# Reading a nanobody's interface with NUDT18

The starting design is a 125-residue nanobody that rests all three CDR loops on zebrafish 8-oxo-dGDP phosphatase NUDT18. Every structure and binding outcome here is a computational prediction, not an assay result.

Target sequence: MDSQSSILEENLEKILRGEGLEFDSVAEQVDPVTLRKNVCYIVGAVIFNSKEEVLMVQEAKRECYGRWYLPAGRMEECESILEALQREVREEAGIDCQPITLLLVQEQGPRWVRFIFLAEETGGSLKTTAEADDESLQAHWWDRKSPLPLRAHDILSLIDAGLKYRRNPWFPVTQPVDFPCHVVCQRLFLTFISSRADADDRLWLLMSNNNTSHHPRLPIVVSFRTYISKAVSKLIEDCMPSSYISVHIRGILGVQHNGRIPGKTDGICFNTLVLLENTEEGAEIGSPPSLETDCYRWQEVTNQGLKAKIIERIKDGSVLPFQSL

Starting nanobody: QVQLQESGGGLVQAGGSLRLSCTTSGFTFSYYAMSWFRQAPGEEREFVGAISGSGGRTYYADSVKGRFTISRDNAKNTFYLQMNSLKTEDTAVYYCAKDIFGYSYGLTEEYFDYWGQGTQVTVSS

The predicted pose of the binder on its target:
């Protein structure tokens, strides 16, 4: 039993479970992001009562005054993502909540990210018009059928996703985990699968050849001035020939954030599942694409239990959706 | 190049049955959930149902649950919609769609990257 292989396999299992990993020193070579200076994080909540009515707030802001939306708002300094969610729901709707799972992560450059949660009411009372303030005018449970003047219609698909998850979850519960990060980045769970008609699939992971580490690590790509998802495509373009390989960003396995030290821990690490597929018809490819750099290498997953979990996640499991707007 | 092609549409009396097929090529079919959508004239596309990559999980819109069944044959790169107890409100163009995320069961078009051209189903009273 190789101790480096055992550590890697434990770390891969943690990523698959959404538990996260401590962020290593490689990311220290880039300037930290700072909340409200060069990144903006939004939290939003889908909350249902026992009648499957959804919690809505009436906007007090001048540009959308009197229109209705989900409880949502900007994350503040020194908050975790979950703390920001609970604060926004309390301020806008008067409701205490317990987050259940992320439903969706959305991004819009530069460095704008929105986290949509399914959550459950745990206390408080609906804000009334007598309690109207600059945060909101009031809150109501909406039956999702009666006419209601919406601030925007983008929330309809979010409400529907929340309802479907509530009734029939399609990915594991995913919540942000408390790990500091100084940049907006992705740790890549990047897979290549070789399929043959008469044999089991073979599976490789892309590993970093980080000179400062004693054991293999998953690659980290940092987002600078473009969409977060574009950083993955850039890595692929830079390090491997792509004439017969499709790249599929399947989604997020986990989210790491801490936020405790403004300007130092305001970053986010997404643990991102990426699938490479062979698009060449009529031929089987027994090995992954050659790498045009020594910064990375392919590691075959030979542990059959771990391989089976990863392939099951690809075929029948699910990941948290990650949308570029 | 990814291709999806629906077949099996037609005219059927209310209470009747119809089976749609979607044949696929250009991707590893078993790694992706597949979905059926439908669109009546003048309306937006509506989610009908989804099936996971192995076929072990299915999900249906409330309007069709209990009447429609989705299945897949990964050896033939094909999945199916069995429609029973058809109603006039089931009249629509039916589309198959490939899930971007593999197993998201997303209900709206932004979760799907490839679509077939559609097949017409008409349910007469």
């Amino acid at each position: 039993m190789d101790s480096q292989s055992s550590i890697l396999e434990e770390n891969l299992e943690k990523i698959l479970r959404g538990e996260g990993l401590e962020f290593d020193s490689v990311a220290e070579q880039v300037d930290p992001v700072t909340l409200r200076k060069n990144v903006c994080y939004i939290v939003g909540a889908v909350i249902f009562n026992s009648k499957e009515e959804v919690l809505m707030v009436q906007e007090a802001k001048r540009e959308c005054y009197g229109r209705w939306y989900l409880p949502a708002g900007r994350m503040e300094e020194c908050e975790s993502i979950l703390e920001a969610l609970q604060r926004e729901v309390r301020e806008e709707a008067g409701i205490d909540c317990q987050p259940i799972t992320l439903l969706l992560v959305q991004e819009q450059g530069p460095r704008w990210v929105r986290f949509i949660f399914l959550a459950e009411e745990t206390g408080g009372s609906l804000k009334t018009t007598a309690e109207a303030d600059d945060e909101s005018l009031q809150a109501h449970w909406w039956d999702r059928k009666s006419p209601l003047p919406l601030r925007a219609h983008d929330i309809l698909s979010l409400i529907d996703a929340g309802l479907k998850y509530r009734r029939n979850p399609w990915f594991p519960v995913t919540q942000p985990v408390d790990f500091p990060c100084h940049v907006v980045c992705q740790r890549l769970f990047l897979t290549f699968i070789s399929s043959r008609a008469d044999a089991d699939d073979r599976l490789w992971l892309l590993m970093s050849n980080n000179n400062t580490s004693h054991h293999p690590r998953l690659p980290i790509v940092v987002s600078f001035r473009t969409y977060i998802s574009k950083a993955v495509s850039k890595l692929i373009e830079d390090c491997m020939p792509s004439s017969y390989i499709s790249v599929h960003i399947r989604g997020i396995l986990g989210v790491q954030h801490n936020g405790r030290i403004p300007g130092k821990t305001d970053g986010i690490c997404f643990n991102t599942l990426v699938l490479l597929e062979n698009t060449e018809e009529g031929a089987e490819i027994g090995s992954p694409p050659s790498l045009e750099t020594d910064c990375y290498r392919w590691q075959e997953v030979t542990n059959q239990g771990l391989k089976a979990k990863i392939i099951e996640r690809i075929k029948d499991g699910s990941v948290l959706p990650f949308q570029s707007l | 190049q990814v291709q999806l092609q629906e077949s099996g549409g037609g005219l059927v009396q209310a209470g009747g049955s119809l089976r749609l097929s979607c044949t696929t090529s250009g991707f590893t079919f078993s790694y992706y959930a597949m979905s059926w959508f439908r669109q009546a004239p003048g309306e937006e596309r509506e989610f009908v149902g989804a099936i996971s990559g192995s076929g072990g999980r299915t999900y249906y819109a409330d309007s069709v649950k209990g009447r429609f069944t989705i299945s897949r044959d990964n050896a033939k790169n094909t999945f199916y919609l069995q429609m029973n107890s058809l109603k006039t409100e089931d009249t629509a163009v039916y589309y198959c769609a490939k899930d971007i995320f593999g197993y998201s069961y997303g209900l709206t078009e932004e979760y799907f990257d490839y679509w077939g051209q559609g097949t017409q189903v008409t349910v007469s009273s």

Numbering runs sequentially along each chain, with no antibody scheme. In CDR1, Tyr31 lies against target Ile193, Ile314 and Lys315, while Tyr32 hydrogen-bonds to target His248 and Glu277. CDR2 meets target Lys315 and Asp316. In CDR3, Phe101's backbone bonds to target Arg250, and Tyr103 and Tyr105 lean on target Trp170.

## Ser54 to Tyr

After Ser54 to Tyr in CDR2, how well does the nanobody bind? Probably less well than before. Serine hydrogen-bonds to target Asp316, whereas the tyrosine variant cannot be placed reliably. The ring may be too bulky here, and serine stays.

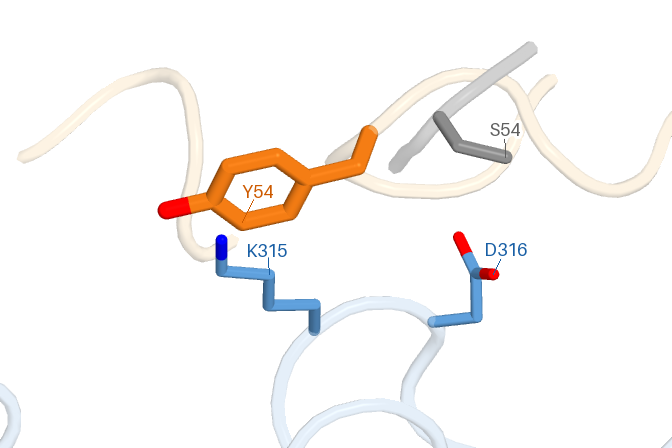
Ser54 to Tyr, with the old side chain gray, the new one orange, and target Lys315 and Asp316 blue. The close-ups each come from a single predicted structure, whose polar contacts are dashed; the text follows the consensus of the predictions, so the two can differ.

## Tyr59 to Asp

Is it true that Tyr59 to Asp in CDR2 loosens binding? No, predicted binding is roughly equal. Packing against target Lys164 gives way to a salt bridge with it, while binder Asp62 loses its bridge to target Arg167. Gains and losses may cancel, and the starting design stands.

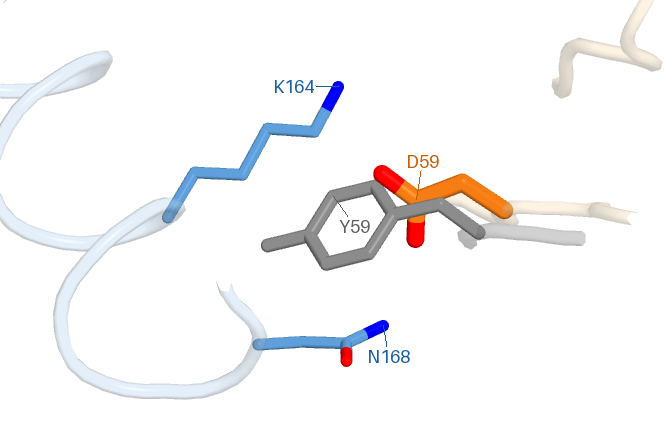
Tyr59 to Asp, with target Lys164 and Asn168.

## Lys98 to Arg

Does Lys98 to Arg, at the base of CDR3, improve binding? Yes, predicted binding rises sharply, making this the running best. Lysine has no steady partner, and arginine only grazes target His248. Binder Tyr31 adds packing against target Asp201 and Ile311, but these contacts hardly explain so large a gain.

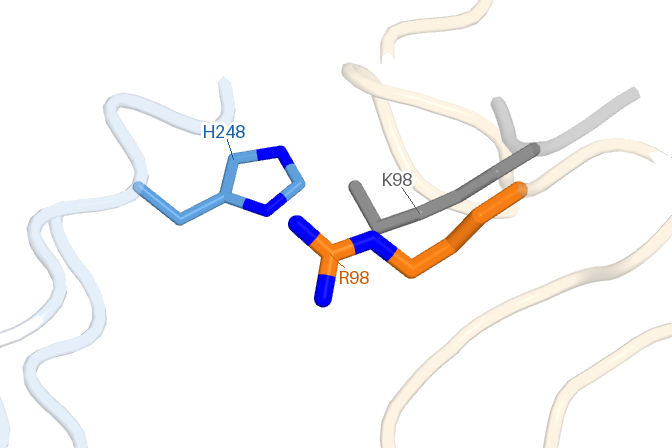
Lys98 to Arg, with target His248.

## Gly56 to Arg

Does Gly56 to Arg in CDR2 hurt binding? No, it is predicted to help, and it carries forward. Glycine makes no lasting contact, while arginine forms salt bridges with target Glu312 and Asp316. A long, positive side chain seems well suited to this acidic stretch of helix.

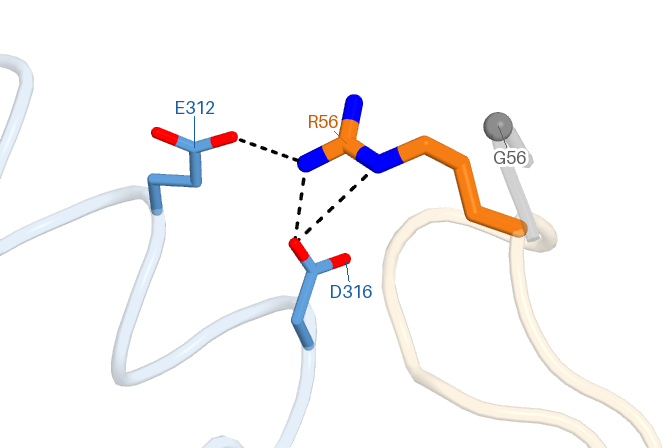
Gly56 to Arg, with target Glu312 and Asp316.

## Leu107 to Asn

How does binding fare after Leu107 to Asn in CDR3? Probably about as well as before, so leucine stays. Leucine merely brushes target Asp160 and asparagine finds no steady partner, suggesting that this position contributes little here.

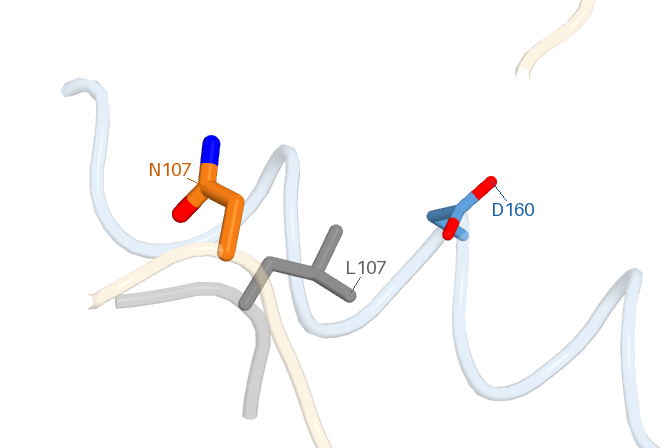
Leu107 to Asn, with target Asp160.

## Tyr59 to Asp, Arg98 to Lys and Tyr105 to Glu

Is it true that combining Tyr59 to Asp, Arg98 to Lys and Tyr105 to Glu weakens binding? Yes, the variant is predicted to bind far less tightly than the running best and is dropped.

Lys98 lacks the salt bridge to target Glu277 that Arg98 makes in the running best. In CDR3, Tyr105's packing against target Leu104, Ala161 and Pro321 disappears. Glu105 instead meets target Trp170 and, like binder Asp59, pairs with target Lys164. The new bridges apparently fail to cover the losses, though this variant cannot single out a cause.

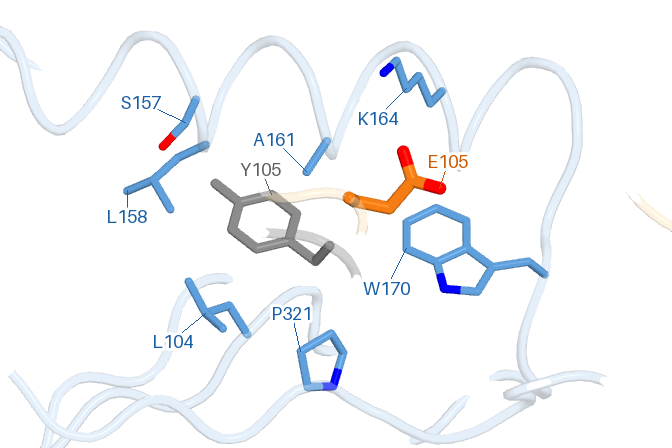
Tyr105 to Glu, with target residues including Leu104, Ala161, Lys164, Trp170 and Pro321.

## Ser30 to Asp

Does Ser30 to Asp in CDR1 strengthen binding? No, computed binding stays about the same, and serine remains. Both residues touch target Lys315, and aspartate adds a salt bridge to it. It also sits near target Asp201, where repulsion may offset the benefit.

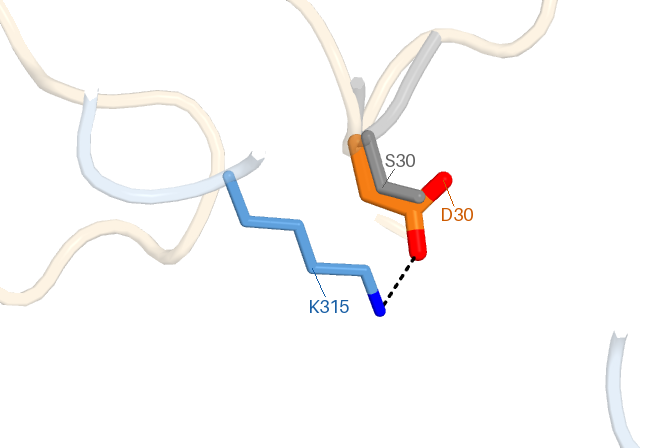
Ser30 to Asp, with target Lys315.

## Arg98 to Lys

Does Arg98 to Lys alone hurt binding? Yes, predicted binding falls steeply, so arginine stays. The bridge to target Glu277 vanishes, and binder Tyr31 and Tyr32 lose some of their packing partners. Positive charge alone seems insufficient: arginine's longer reach and broad guanidinium group may help seat CDR1. This mutation could also account for much of the triple variant's decline.

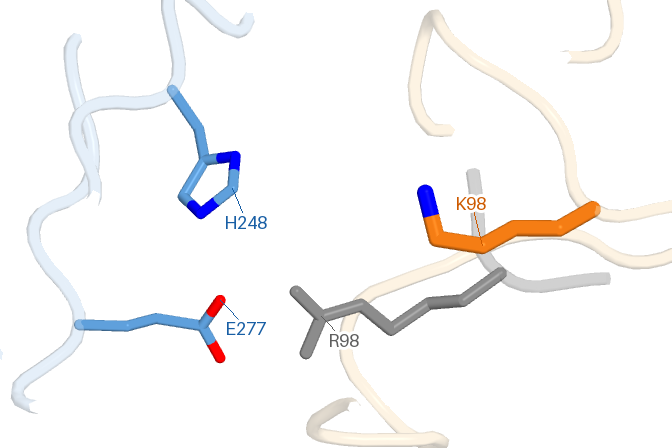
Arg98 to Lys, with target His248 and Glu277.

## Thr28 to Lys

After Thr28 to Lys in CDR1, how well does the nanobody bind? Probably slightly better, and this becomes the running best. Threonine skims target Ser195, whereas lysine hydrogen-bonds to it and lies against target Ile193. Its length plausibly allows both contacts.

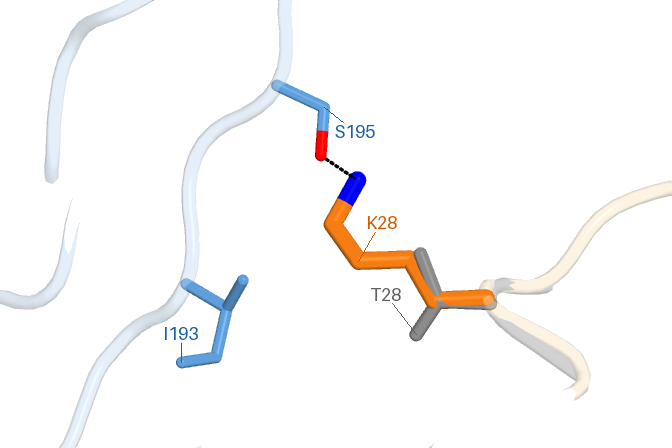
Thr28 to Lys, with target Ile193 and Ser195.

## Ser30 to Tyr, Gly53 to Tyr and Arg57 to Met

Is it true that Ser30 to Tyr, Gly53 to Tyr and Arg57 to Met together loosen binding? Yes, predicted binding is far weaker, and none is kept.

In the running best, Ser30 and the backbone of CDR2's Gly53 hydrogen-bond to target Lys315, while Arg57 engages target Pro169 and Trp170. The variant yields no trustworthy arrangement to compare. Crowding by the new rings is plausible, but the blame cannot be assigned.

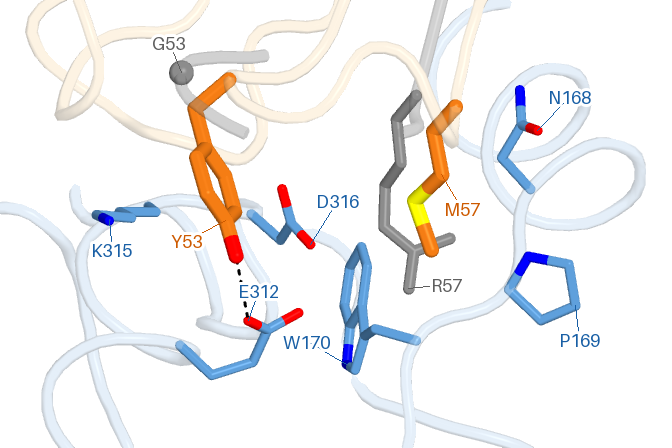
Arg57 to Met and Gly53 to Tyr, with target residues including Pro169, Trp170 and Lys315.

## Lys28 to Val, Ser30 to Asp and Tyr103 to Glu

Do Lys28 to Val, Ser30 to Asp and Tyr103 to Glu improve binding? No, modelled binding is far worse, and the running best stands.

Valine loses lysine's hydrogen bond to target Ser195, and Asp30 again pairs with target Lys315. In CDR3, Glu103 trades tyrosine's packing against target Gly317, Val319 and Pro321 for contact with target Trp170 and a bridge to target Lys164. Since Asp30 alone was earlier neutral, suspicion falls on the other two mutations without separating them.

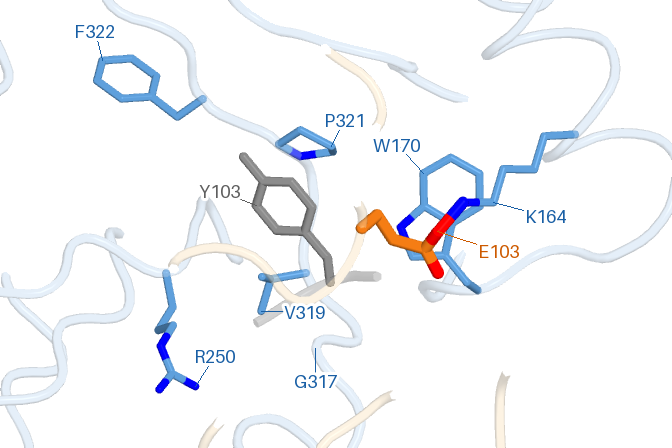
Tyr103 to Glu, with target residues including Lys164, Trp170, Gly317, Val319 and Pro321.

## Ala33 to Ser, Tyr59 to Asp, Lys65 to Glu and Phe101 to Trp

Do Ala33 to Ser, Tyr59 to Asp, Lys65 to Glu and Phe101 to Trp hurt binding? No, together they are predicted to help slightly, and all carry forward.

Where Phe101 makes only glancing contacts, tryptophan settles against target Pro321, Phe322 and Gln323, with hydrogen bonds to target Arg250 and the Phe322 backbone. Framework Glu65 removes a positive charge near target Arg167. Ser33 in CDR1 newly grazes target Arg250, and Asp59 keeps only faint contact with target Lys164. Fuller packing and less repulsion may both contribute.

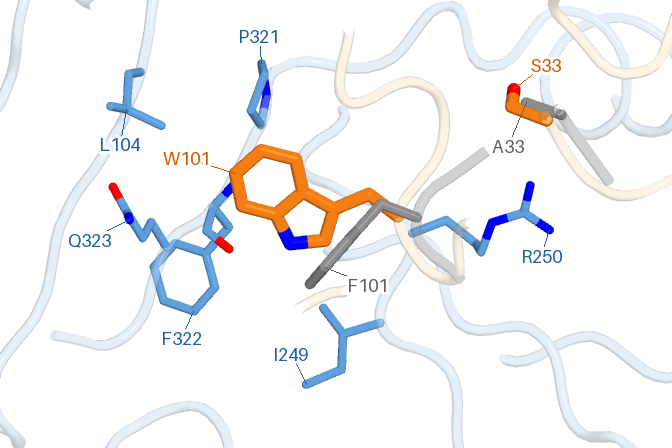
Phe101 to Trp and Ala33 to Ser, with target residues including Arg250, Pro321, Phe322 and Gln323.

## Trp101 to Met

How does binding fare after Trp101 to Met? Probably about as well as before, and tryptophan stays. Of tryptophan's partners, methionine retains only target Pro321. The shrunken contact does not explain the unchanged outcome, which cautions against crediting tryptophan for the preceding gain.

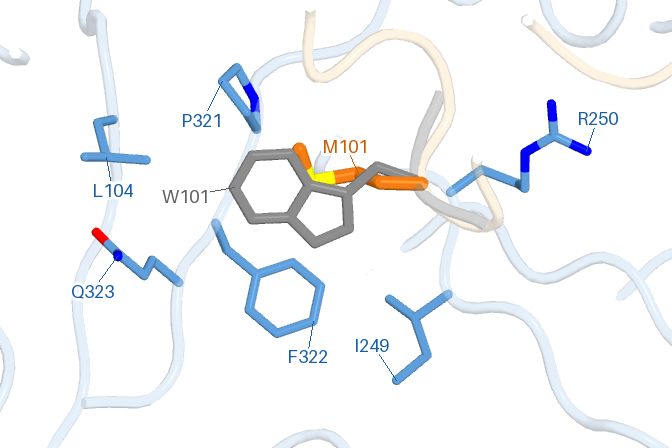
Trp101 to Met, with target residues including Arg250, Pro321, Phe322 and Gln323.

## Asp113 to Asn

Is it true that Asp113 to Asn in CDR3 weakens binding? Yes, predicted binding slips slightly, so aspartate stays. Either residue only brushes target His248, leaving no clear local explanation. Elsewhere, binder Ser54 loses its hold on target Lys315 as hydrogen bonds rearrange, so the effect may be indirect.

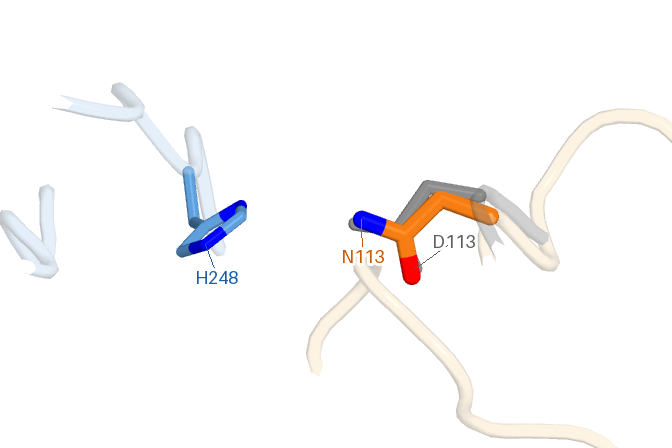
Asp113 to Asn, with target His248.

## What NUDT18 wants from a binder

The overall best carries Thr28 to Lys, Ala33 to Ser, Gly56 to Arg, Tyr59 to Asp, Lys65 to Glu, Lys98 to Arg and Phe101 to Trp. It is predicted to bind far better than the start, with a confidently modelled interface.

Final nanobody: QVQLQESGGGLVQAGGSLRLSCTTSGFKFSYYSMSWFRQAPGEEREFVGAISGSGRRTDYADSVEGRFTISRDNAKNTFYLQMNSLKTEDTAVYYCARDIWGYSYGLTEEYFDYWGQGTQVTVSS

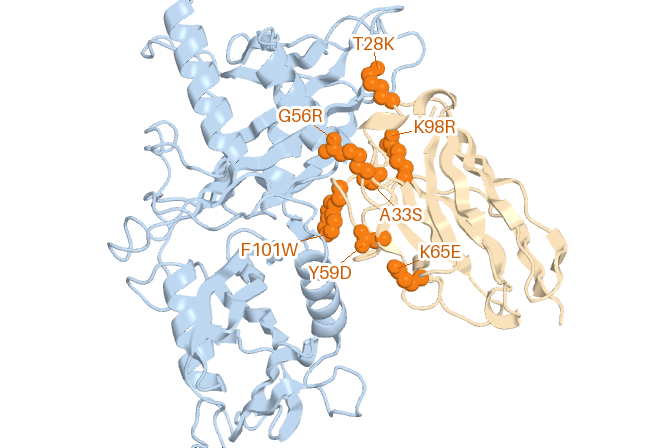
The final complex, with the target pale blue, the binder pale orange and the mutated side chains as orange spheres.

The predictions most strongly favor arginine at binder position 98, facing target Glu277. They also favor arginine at 56 beside target Glu312 and Asp316 and, more mildly, lysine at 28 against target Ile193. Binder Tyr31 and Tyr32 supply packing and hydrogen bonds, though neither is varied. Position 101 accepts tryptophan or methionine, and 107 tolerates asparagine.

They argue against lysine at 98, tyrosine at 54 and, slightly, asparagine at 113. Less certainly, because the evidence comes from combined mutations, they favor keeping Gly53 small and Tyr103 and Tyr105 aromatic. A new salt bridge is no guarantee: aspartate alone at binder position 30 or 59 forms one without improving predicted binding.